The binding site on Immunity protein 50 poses a problem of mixed chemistry. Exposed aromatic and other nonpolar side chains lie among acidic and basic ones, so a binder must cover greasy surface while leaving nearby charges with water or a suitable partner.

Target sequence: MINLNAPILPWVGIGGLSLHSHISNYYPLLVNEDVQAKLLGKFLIRYEINESVDLWFNLMNGKLFKITALNKYRGMLFGKIRIGMHINEVLSIEPSFEYDDFEEVYCSSKGIYIETNPVNETVMWISVFVRESENQDFEDGNW

The starting design, a helical minibinder of 65 residues: MLADLSDDEAAFVYKEFYRSLGRSEKRQIKSFVDRGISKRQVAQLAAQYGYDFDKVRRELRELLK

Folding the sequences together gives this model.
Amino acid sequence: MINLNAPILPWVGIGGLSLHSHISNYYPLLVNEDVQAKLLGKFLIRYEINESVDLWFNLMNGKLFKITALNKYRGMLFGKIRIGMHINEVLSIEPSFEYDDFEEVYCSSKGIYIETNPVNETVMWISVFVRESENQDFEDGNW
Amino acid sequence: MLADLSDDEAAFVYKEFYRSLGRSEKRQIKSFVDRGISKRQVAQLAAQYGYDFDKVRRELRELLK
Repeated sequence: MINLNAPILPWVGIGGLSLHSHISNYYPLLVNEDVQAKLLGKFLIRYEINESVDLWFNLMNGKLFKITALNKYRGMLFGKIRIGMHINEVLSIEPSFEYDDFEEVYCSSKGIYIETNPVNETVMWISVFVRESENQDFEDGNW
Repeated sequence: MLADLSDDEAAFVYKEFYRSLGRSEKRQIKSFVDRGISKRQVAQLAAQYGYDFDKVRRELRELLK
């Protein structure tokens, strides 16, 4: 069960769900008719759980490597940053975010991606991920 | 007819479409946007053509004529 009020915890998890956990731990959640799955390339899969979270698994090792909080999510990052907040407020609270203009993503060395609604510059998605996702051999699953 | 998308739907579709693209394709989309195509228009075409980049690109060229 996903806790939509749980804190967003960089390197750790979202919704009470833990990064690095195996896809087999999520079987009852993932085999729900309301869950959509999307294969991303050969070895990455994203499960879209209603408008609450996306769960991203590396199929080579079965591990949850990224979680994205979506528009129904209510829990906060650092107790202050939430979905729907204007990006200027976010940058005032956490100045480590830098915009990657090409990828159109705000990135922080504290282990967070934030993507904004391009119409009104409000926070649309907040993602946390495993440190290993930056490894040269990440897609091989040797982590 | 272009898809009738709310602001939130257009934002979602644009972001999903864009992050599905390779570097060369992203460069082309950014070029269209620099030339006056809105991100909403990109989203509407992506929704209409099932995220097929070649079809979206063709229609974006028509919008610039």

All structures and outcomes here are computed predictions, untested by experiment. Every change is to the binder, and each design is compared with the baseline, the best design so far.

## Design 1

Problem: What does Tyr18Leu, in helix 1, do to the starting design?

Solution: It reduces predicted binding. Tyrosine hydrogen-bonds to the backbone of target Phe102 and lies against Glu103 and Glu104. Leucine's side chain cannot form that bond, a plausible cause, though the variant cannot be placed reliably.

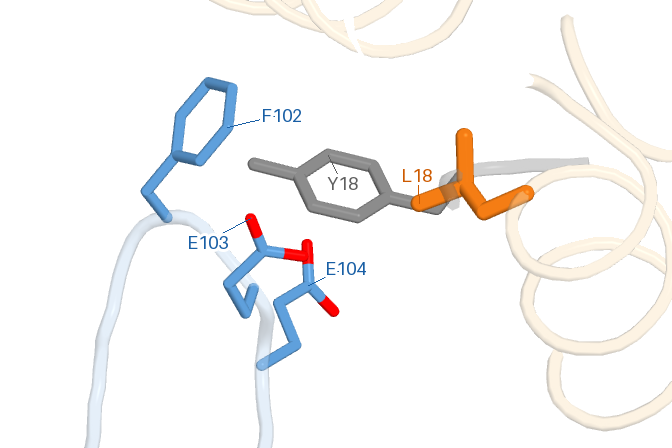
Tyr18Leu beside target Phe102, Glu103 and Glu104, with the old side chain gray, the new one orange and target residues blue. In every panel, a dashed line is a polar contact in that particular model; some don't hold up in repeat predictions, and the text doesn't count them.

## Design 2

Problem: How does Ala11Tyr fare in helix 1?

Solution: Predicted binding is reduced. Alanine nestles against target Asn117, Pro118 and Met124. A rigid ring may not fit there, but the new arrangement is too uncertain to tell.

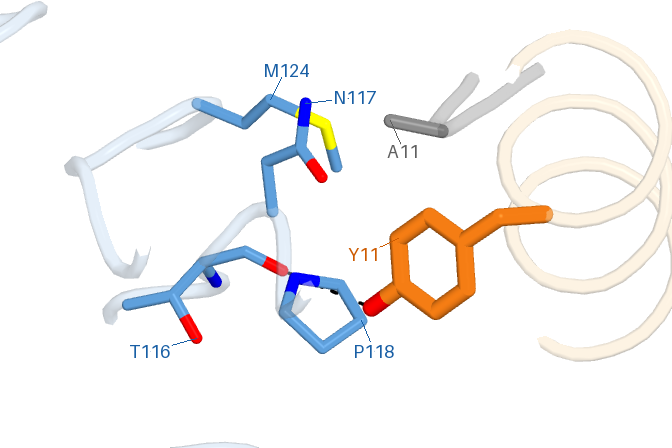
Ala11Tyr near target Asn117, Pro118 and Met124.

## Design 3

Problem: What follows from Glu16Ser/Arg19Ser in helix 1?

Solution: Predicted binding is essentially unchanged, and the baseline stays. Binder Glu16 gives up its salt bridge to target Arg46, and Ser19 replaces a salt bridge to target Glu115 with a hydrogen bond. Removing arginine's positive charge from beside target Arg46 may offset the losses.

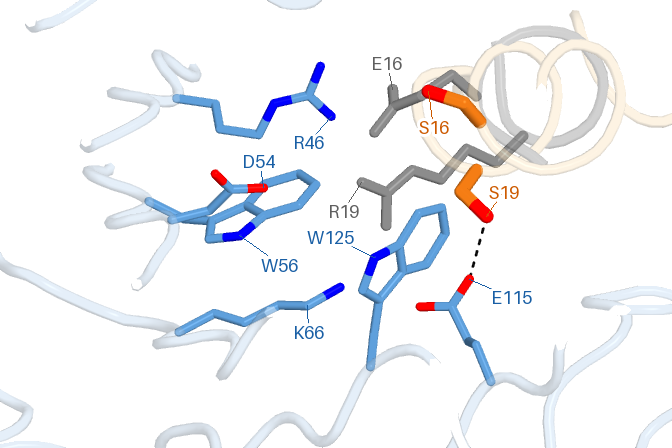
Glu16Ser/Arg19Ser with target Arg46, Glu115 and Trp125.

## Design 4

Problem: What is the effect of Arg23Phe in helix 2?

Solution: Predicted binding stays about level, so arginine remains. Either side chain rests on target Phe102, suggesting that this contact depends more on surface than on charge.

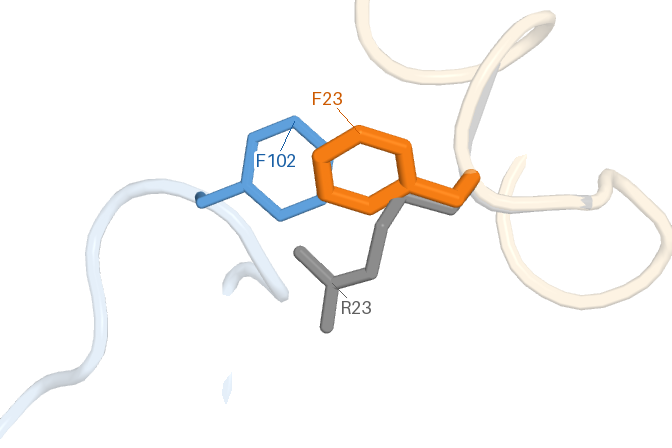
Arg23Phe at target Phe102, with the old binder superimposed on the new pose.

## Design 5

Problem: How does the binder respond to Lys26Tyr in helix 2?

Solution: The change reduces predicted binding. Lysine lies along target Phe102 and pairs with Glu103. Tyrosine lacks the charge for that pairing, which may be why no dependable complex emerges.

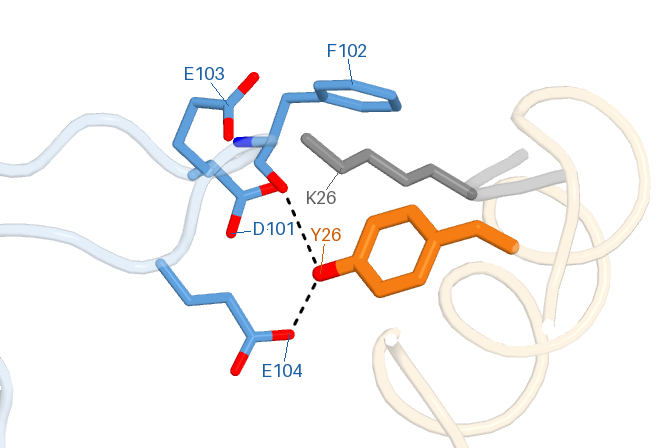
Lys26Tyr beside target Asp101 through Glu104.

## Design 6

Problem: What happens with Ala11Lys in helix 1?

Solution: Predicted binding improves, and Lys11 enters the baseline. Of alanine's target neighbors, lysine keeps only Pro118. Elsewhere, binder Asp8 trades its hydrogen bond to target Asn117 for contact with Val119, binder Arg27 reaches target Phe102, and binder Lys15 loses target Glu104 and Glu115. A flexible, positive chain may suit this largely acidic site better than tyrosine's ring, though the mixed contacts do not establish the cause.

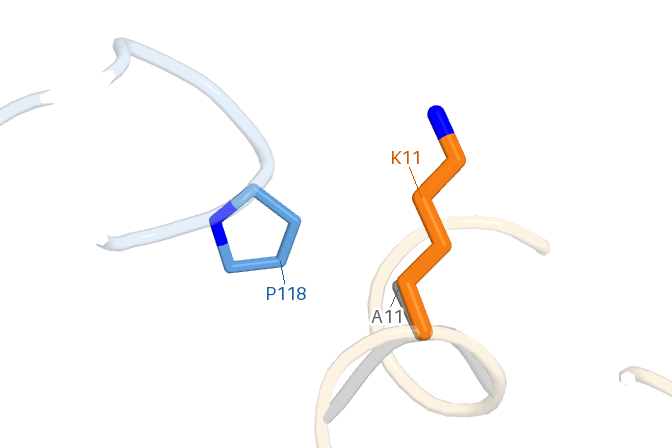
Ala11Lys at target Pro118, with the old binder superimposed on the new pose.

## Design 7

Problem: What does Phe12Leu/Gly22Ile do, in helix 1 and the following loop?

Solution: The pair improves predicted binding and is carried forward. Leu12 keeps phenylalanine's contact with target Met124 and adds Pro118. Where glycine only grazed target Glu139, Ile22 settles against target Gly41 and Leu44, and binder Arg23 gains a hydrogen bond to the backbone of target Ser133. Better nonpolar packing is a likely reason, but neither change can be credited alone.

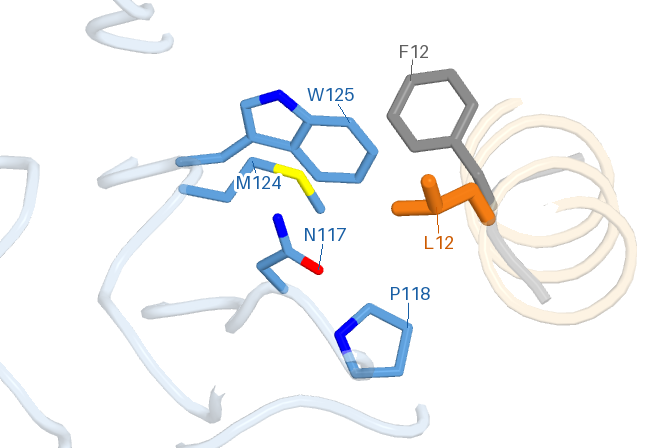
Phe12Leu among target Asn117, Pro118, Met124 and Trp125.

## Design 8

Problem: How does Tyr51Gly, in a later loop, turn out?

Solution: Predicted binding is improved, and Gly51 joins the baseline. Both residues merely brush target Lys38, so the contacts do not explain the gain.

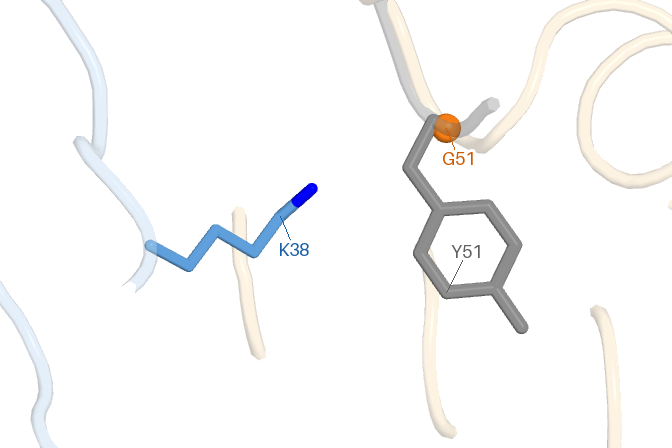
Tyr51Gly near target Lys38.

## Design 9

Problem: What comes of Tyr14Arg in helix 1?

Solution: Predicted binding is greatly reduced. Tyrosine both hydrogen-bonds to target Glu104 and lies against it, whereas arginine offers a salt bridge. Binder Tyr18 also loses its bond to target Phe102, and binder Lys15 leaves target Pro118 and Met124. The new charge pair apparently cannot repay the disturbed fit.

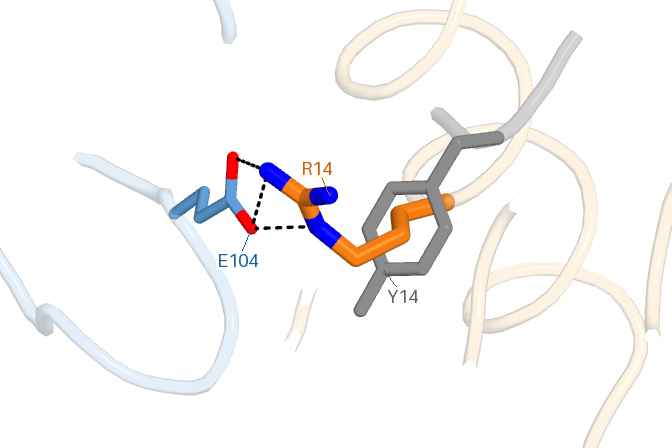
Tyr14Arg facing target Glu104.

## Design 10

Problem: What is the result of Arg19Lys/Gly51Ser, in helix 1 and the later loop?

Solution: Together they reduce predicted binding. In this baseline Arg19 pairs with target Asp54 and rests on Trp125, and lysine does likewise, while Ser51 still only skims target Lys38. Binder Ser20 loses its hydrogen bond to target Arg46, which may contribute, but the two changes cannot be separated.

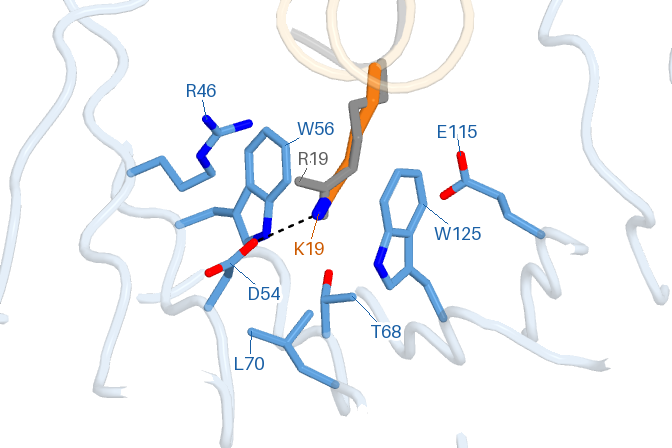
Arg19Lys with target Arg46, Asp54, Trp56 and Trp125.

## Design 11

Problem: How does Lys26Arg/Lys30Asp fare in helix 2?

Solution: Predicted binding drops sharply. Both lysines touch target Phe102, with Lys26 bridging to target Glu103 and Lys30 to target Glu104. The variant has no trustworthy placement. This acidic stretch would probably repel aspartate, although the arginine may also matter.

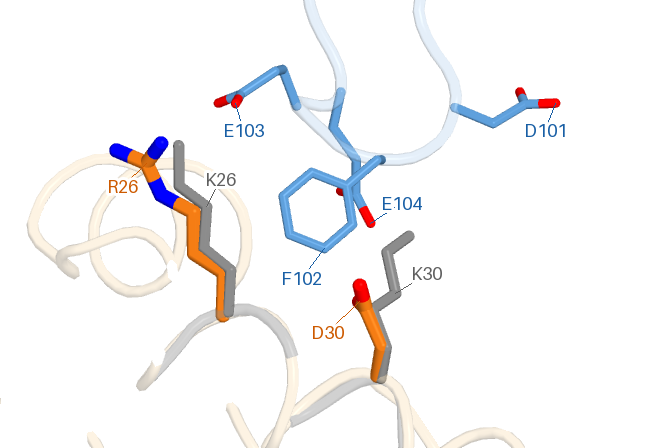
Lys26Arg/Lys30Asp overlaid on the earlier pose, beside target Asp101 through Glu104.

## Design 12

Problem: What does Tyr18Arg/Ile22Lys do, in helix 1 and the adjoining loop?

Solution: It greatly reduces predicted binding. Arg18 gains a salt bridge to target Glu104, and Lys22 gains one to target Glu139. However, packing against target Glu103 and Gly41 disappears, and binder Lys30 loses its links to target Asp101 and Glu104. Arg18 may be competing for a partner the binder already had.

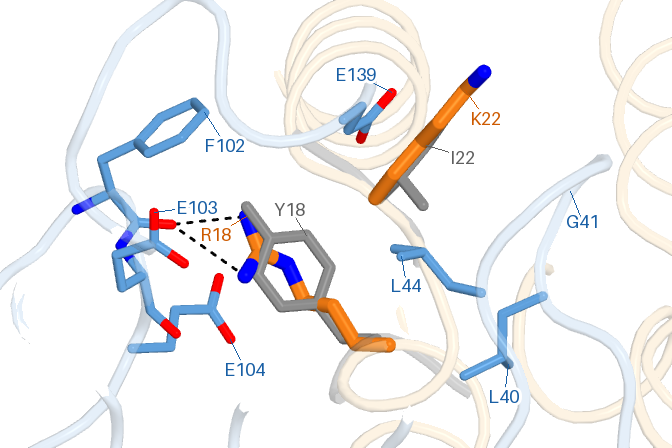
Tyr18Arg/Ile22Lys with target Gly41, Phe102, Glu103, Glu104 and Glu139.

## Design 13

Problem: What happens with Ser31Ala in helix 2?

Solution: Predicted binding is practically unchanged, and serine stays. Neither residue makes lasting contact with the target.

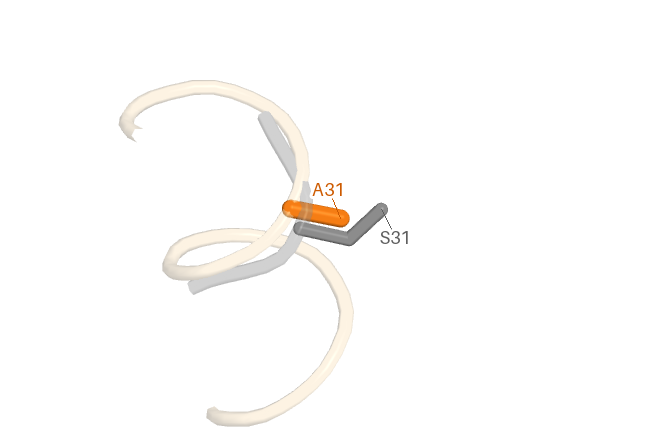
Ser31Ala, with no target residue near enough to draw.

## Design 14

Problem: What follows from Arg58Asp in helix 4?

Solution: The charge reversal leaves predicted binding about the same and is not kept. Neither side chain steadily engages the target, although binder Arg23 slips off target Phe102.

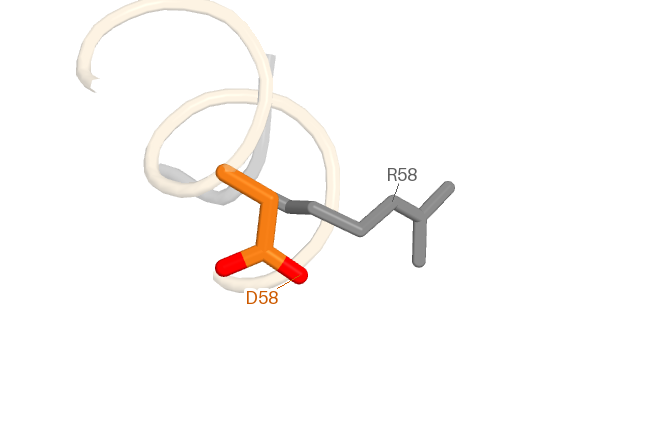
Arg58Asp, with no target residue within drawing range.

## Design 15

Problem: How does Arg19Asp turn out in helix 1?

Solution: Predicted binding is severely reduced. The complex cannot be modelled with confidence, but aspartate would put a negative charge where arginine pairs with target Asp54. Since serine was tolerated in Design 3, albeit alongside another change on an earlier baseline, repulsion seems a likelier cause than the loss of arginine alone.

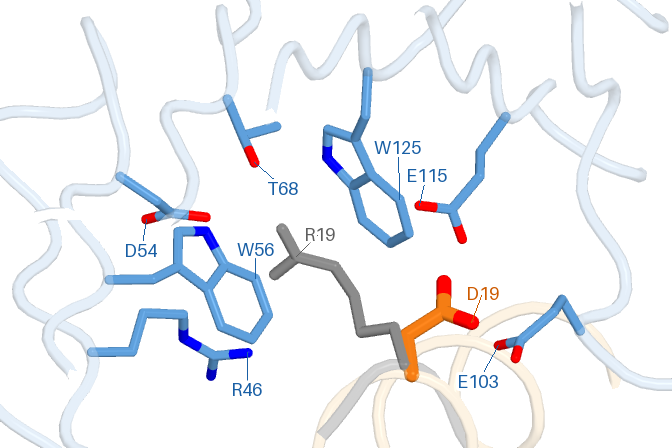
Arg19Asp overlaid on the earlier pose, near target Arg46, Asp54, Glu115 and Trp125.

## Design 16

Problem: What does Arg23Asn do in helix 2?

Solution: It brings a large reduction in predicted binding. Asparagine still touches target Phe102, so the contacts offer no clear explanation. The earlier tolerance of phenylalanine suggests that this position needs a large side chain.

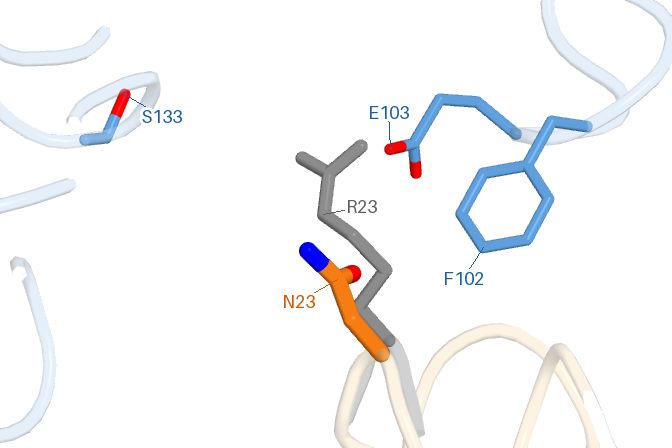
Arg23Asn with target Phe102, Glu103 and Ser133.

## Design 17

Problem: What is the effect of Lys15Asn in helix 1?

Solution: Predicted binding falls steeply. Lysine lies against target Pro118 and Met124, while asparagine scarcely reaches Glu115, Thr116 and Pro118. Binder Ser20 also loses its bond to target Arg46. Lysine's long hydrocarbon stem probably supplies packing that a short amide cannot.

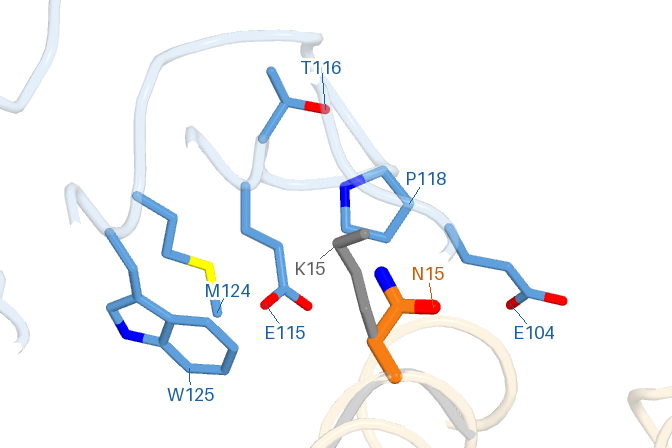
Lys15Asn near target Glu115, Thr116, Pro118 and Met124.

## Design 18

Problem: How does Ile22Leu fare in the loop after helix 1?

Solution: Predicted binding holds roughly steady, and isoleucine is retained. Modelled here against target Gly41 and Glu139, it gives way to a leucine touching Gly41 and Leu44. Either branched nonpolar chain appears to serve.

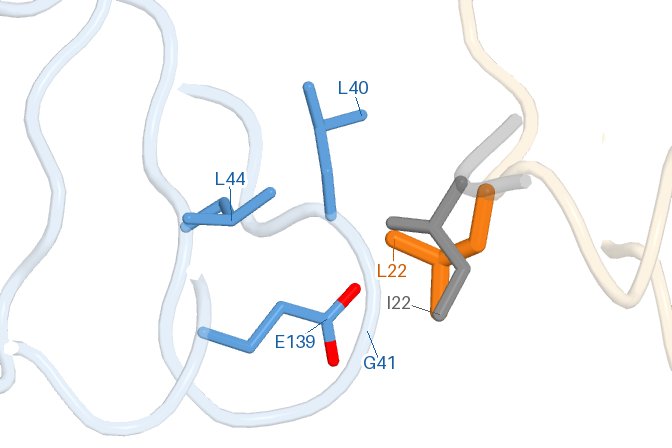
Ile22Leu among target Leu40, Gly41, Leu44 and Glu139.

## Design 19

Problem: What comes of Leu12Glu/Arg27Asn, in helices 1 and 2?

Solution: Predicted binding is greatly reduced. Leu12 covers target Pro118 and Met124, and binder Arg27 leans on target Phe102. The variant's position is unresolved, and the cause could be a charge on nonpolar surface, a shorter reach at position 27, or both.

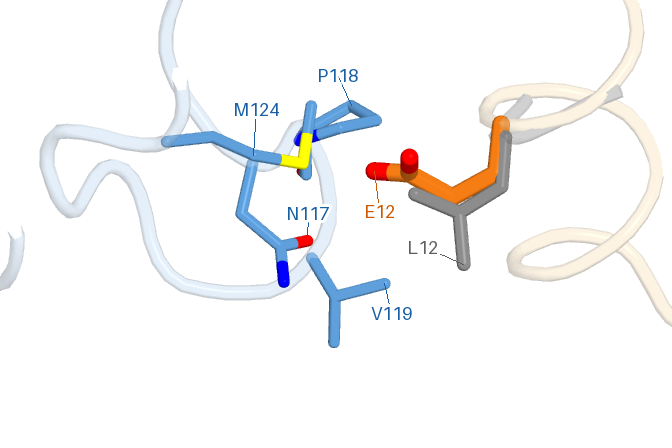
Leu12Glu overlaid on the earlier pose, beside target Asn117, Pro118, Val119 and Met124.

## What the target wants

The best is Design 8, which carries Ala11Lys/Phe12Leu/Gly22Ile/Tyr51Gly. Its predicted binding is greatly improved over the start, and its interface is modelled with confidence.

Final sequence: MLADLSDDEAKLVYKEFYRSLIRSEKRQIKSFVDRGISKRQVAQLAAQYGGDFDKVRRELRELLK

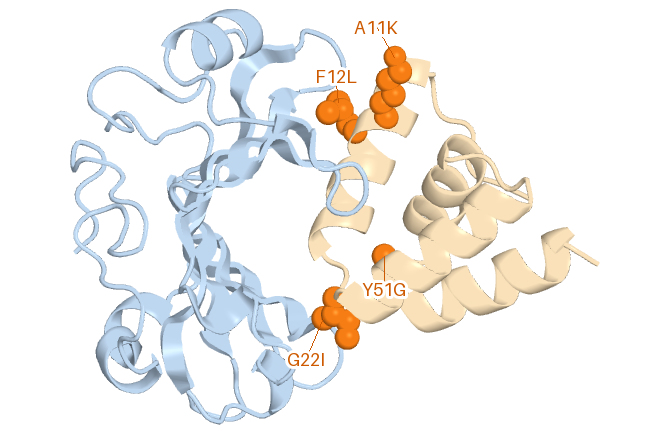
The final complex, with the target pale blue, the binder pale orange and the side chains that differ from the start as orange spheres.

Around target Pro118 and Met124, the predictions favor hydrocarbon contact from binder helix 1: leucine at 12 and long, flexible lysines at 11 and 15. Along target Asp101 to Glu104, they favor hydrogen-bonding tyrosines at binder positions 14 and 18, lysines at 26 and 30 to pair with the acids, and a large side chain at 23 against target Phe102. Isoleucine or leucine suits binder position 22, arginine at 19 provides a partner for target Asp54, and glycine at binder position 51 helps for unclear reasons.

The predictions argue against aspartate at binder position 19, asparagine at 15 or 23, leucine at 18, and tyrosine at 11 or 26. Acids at 12 and 30 are also suspect, though tried only in paired changes. Nor do the predictions reward trading the interface tyrosines for arginine, where a new salt bridge comes at the cost of existing packing and hydrogen bonds.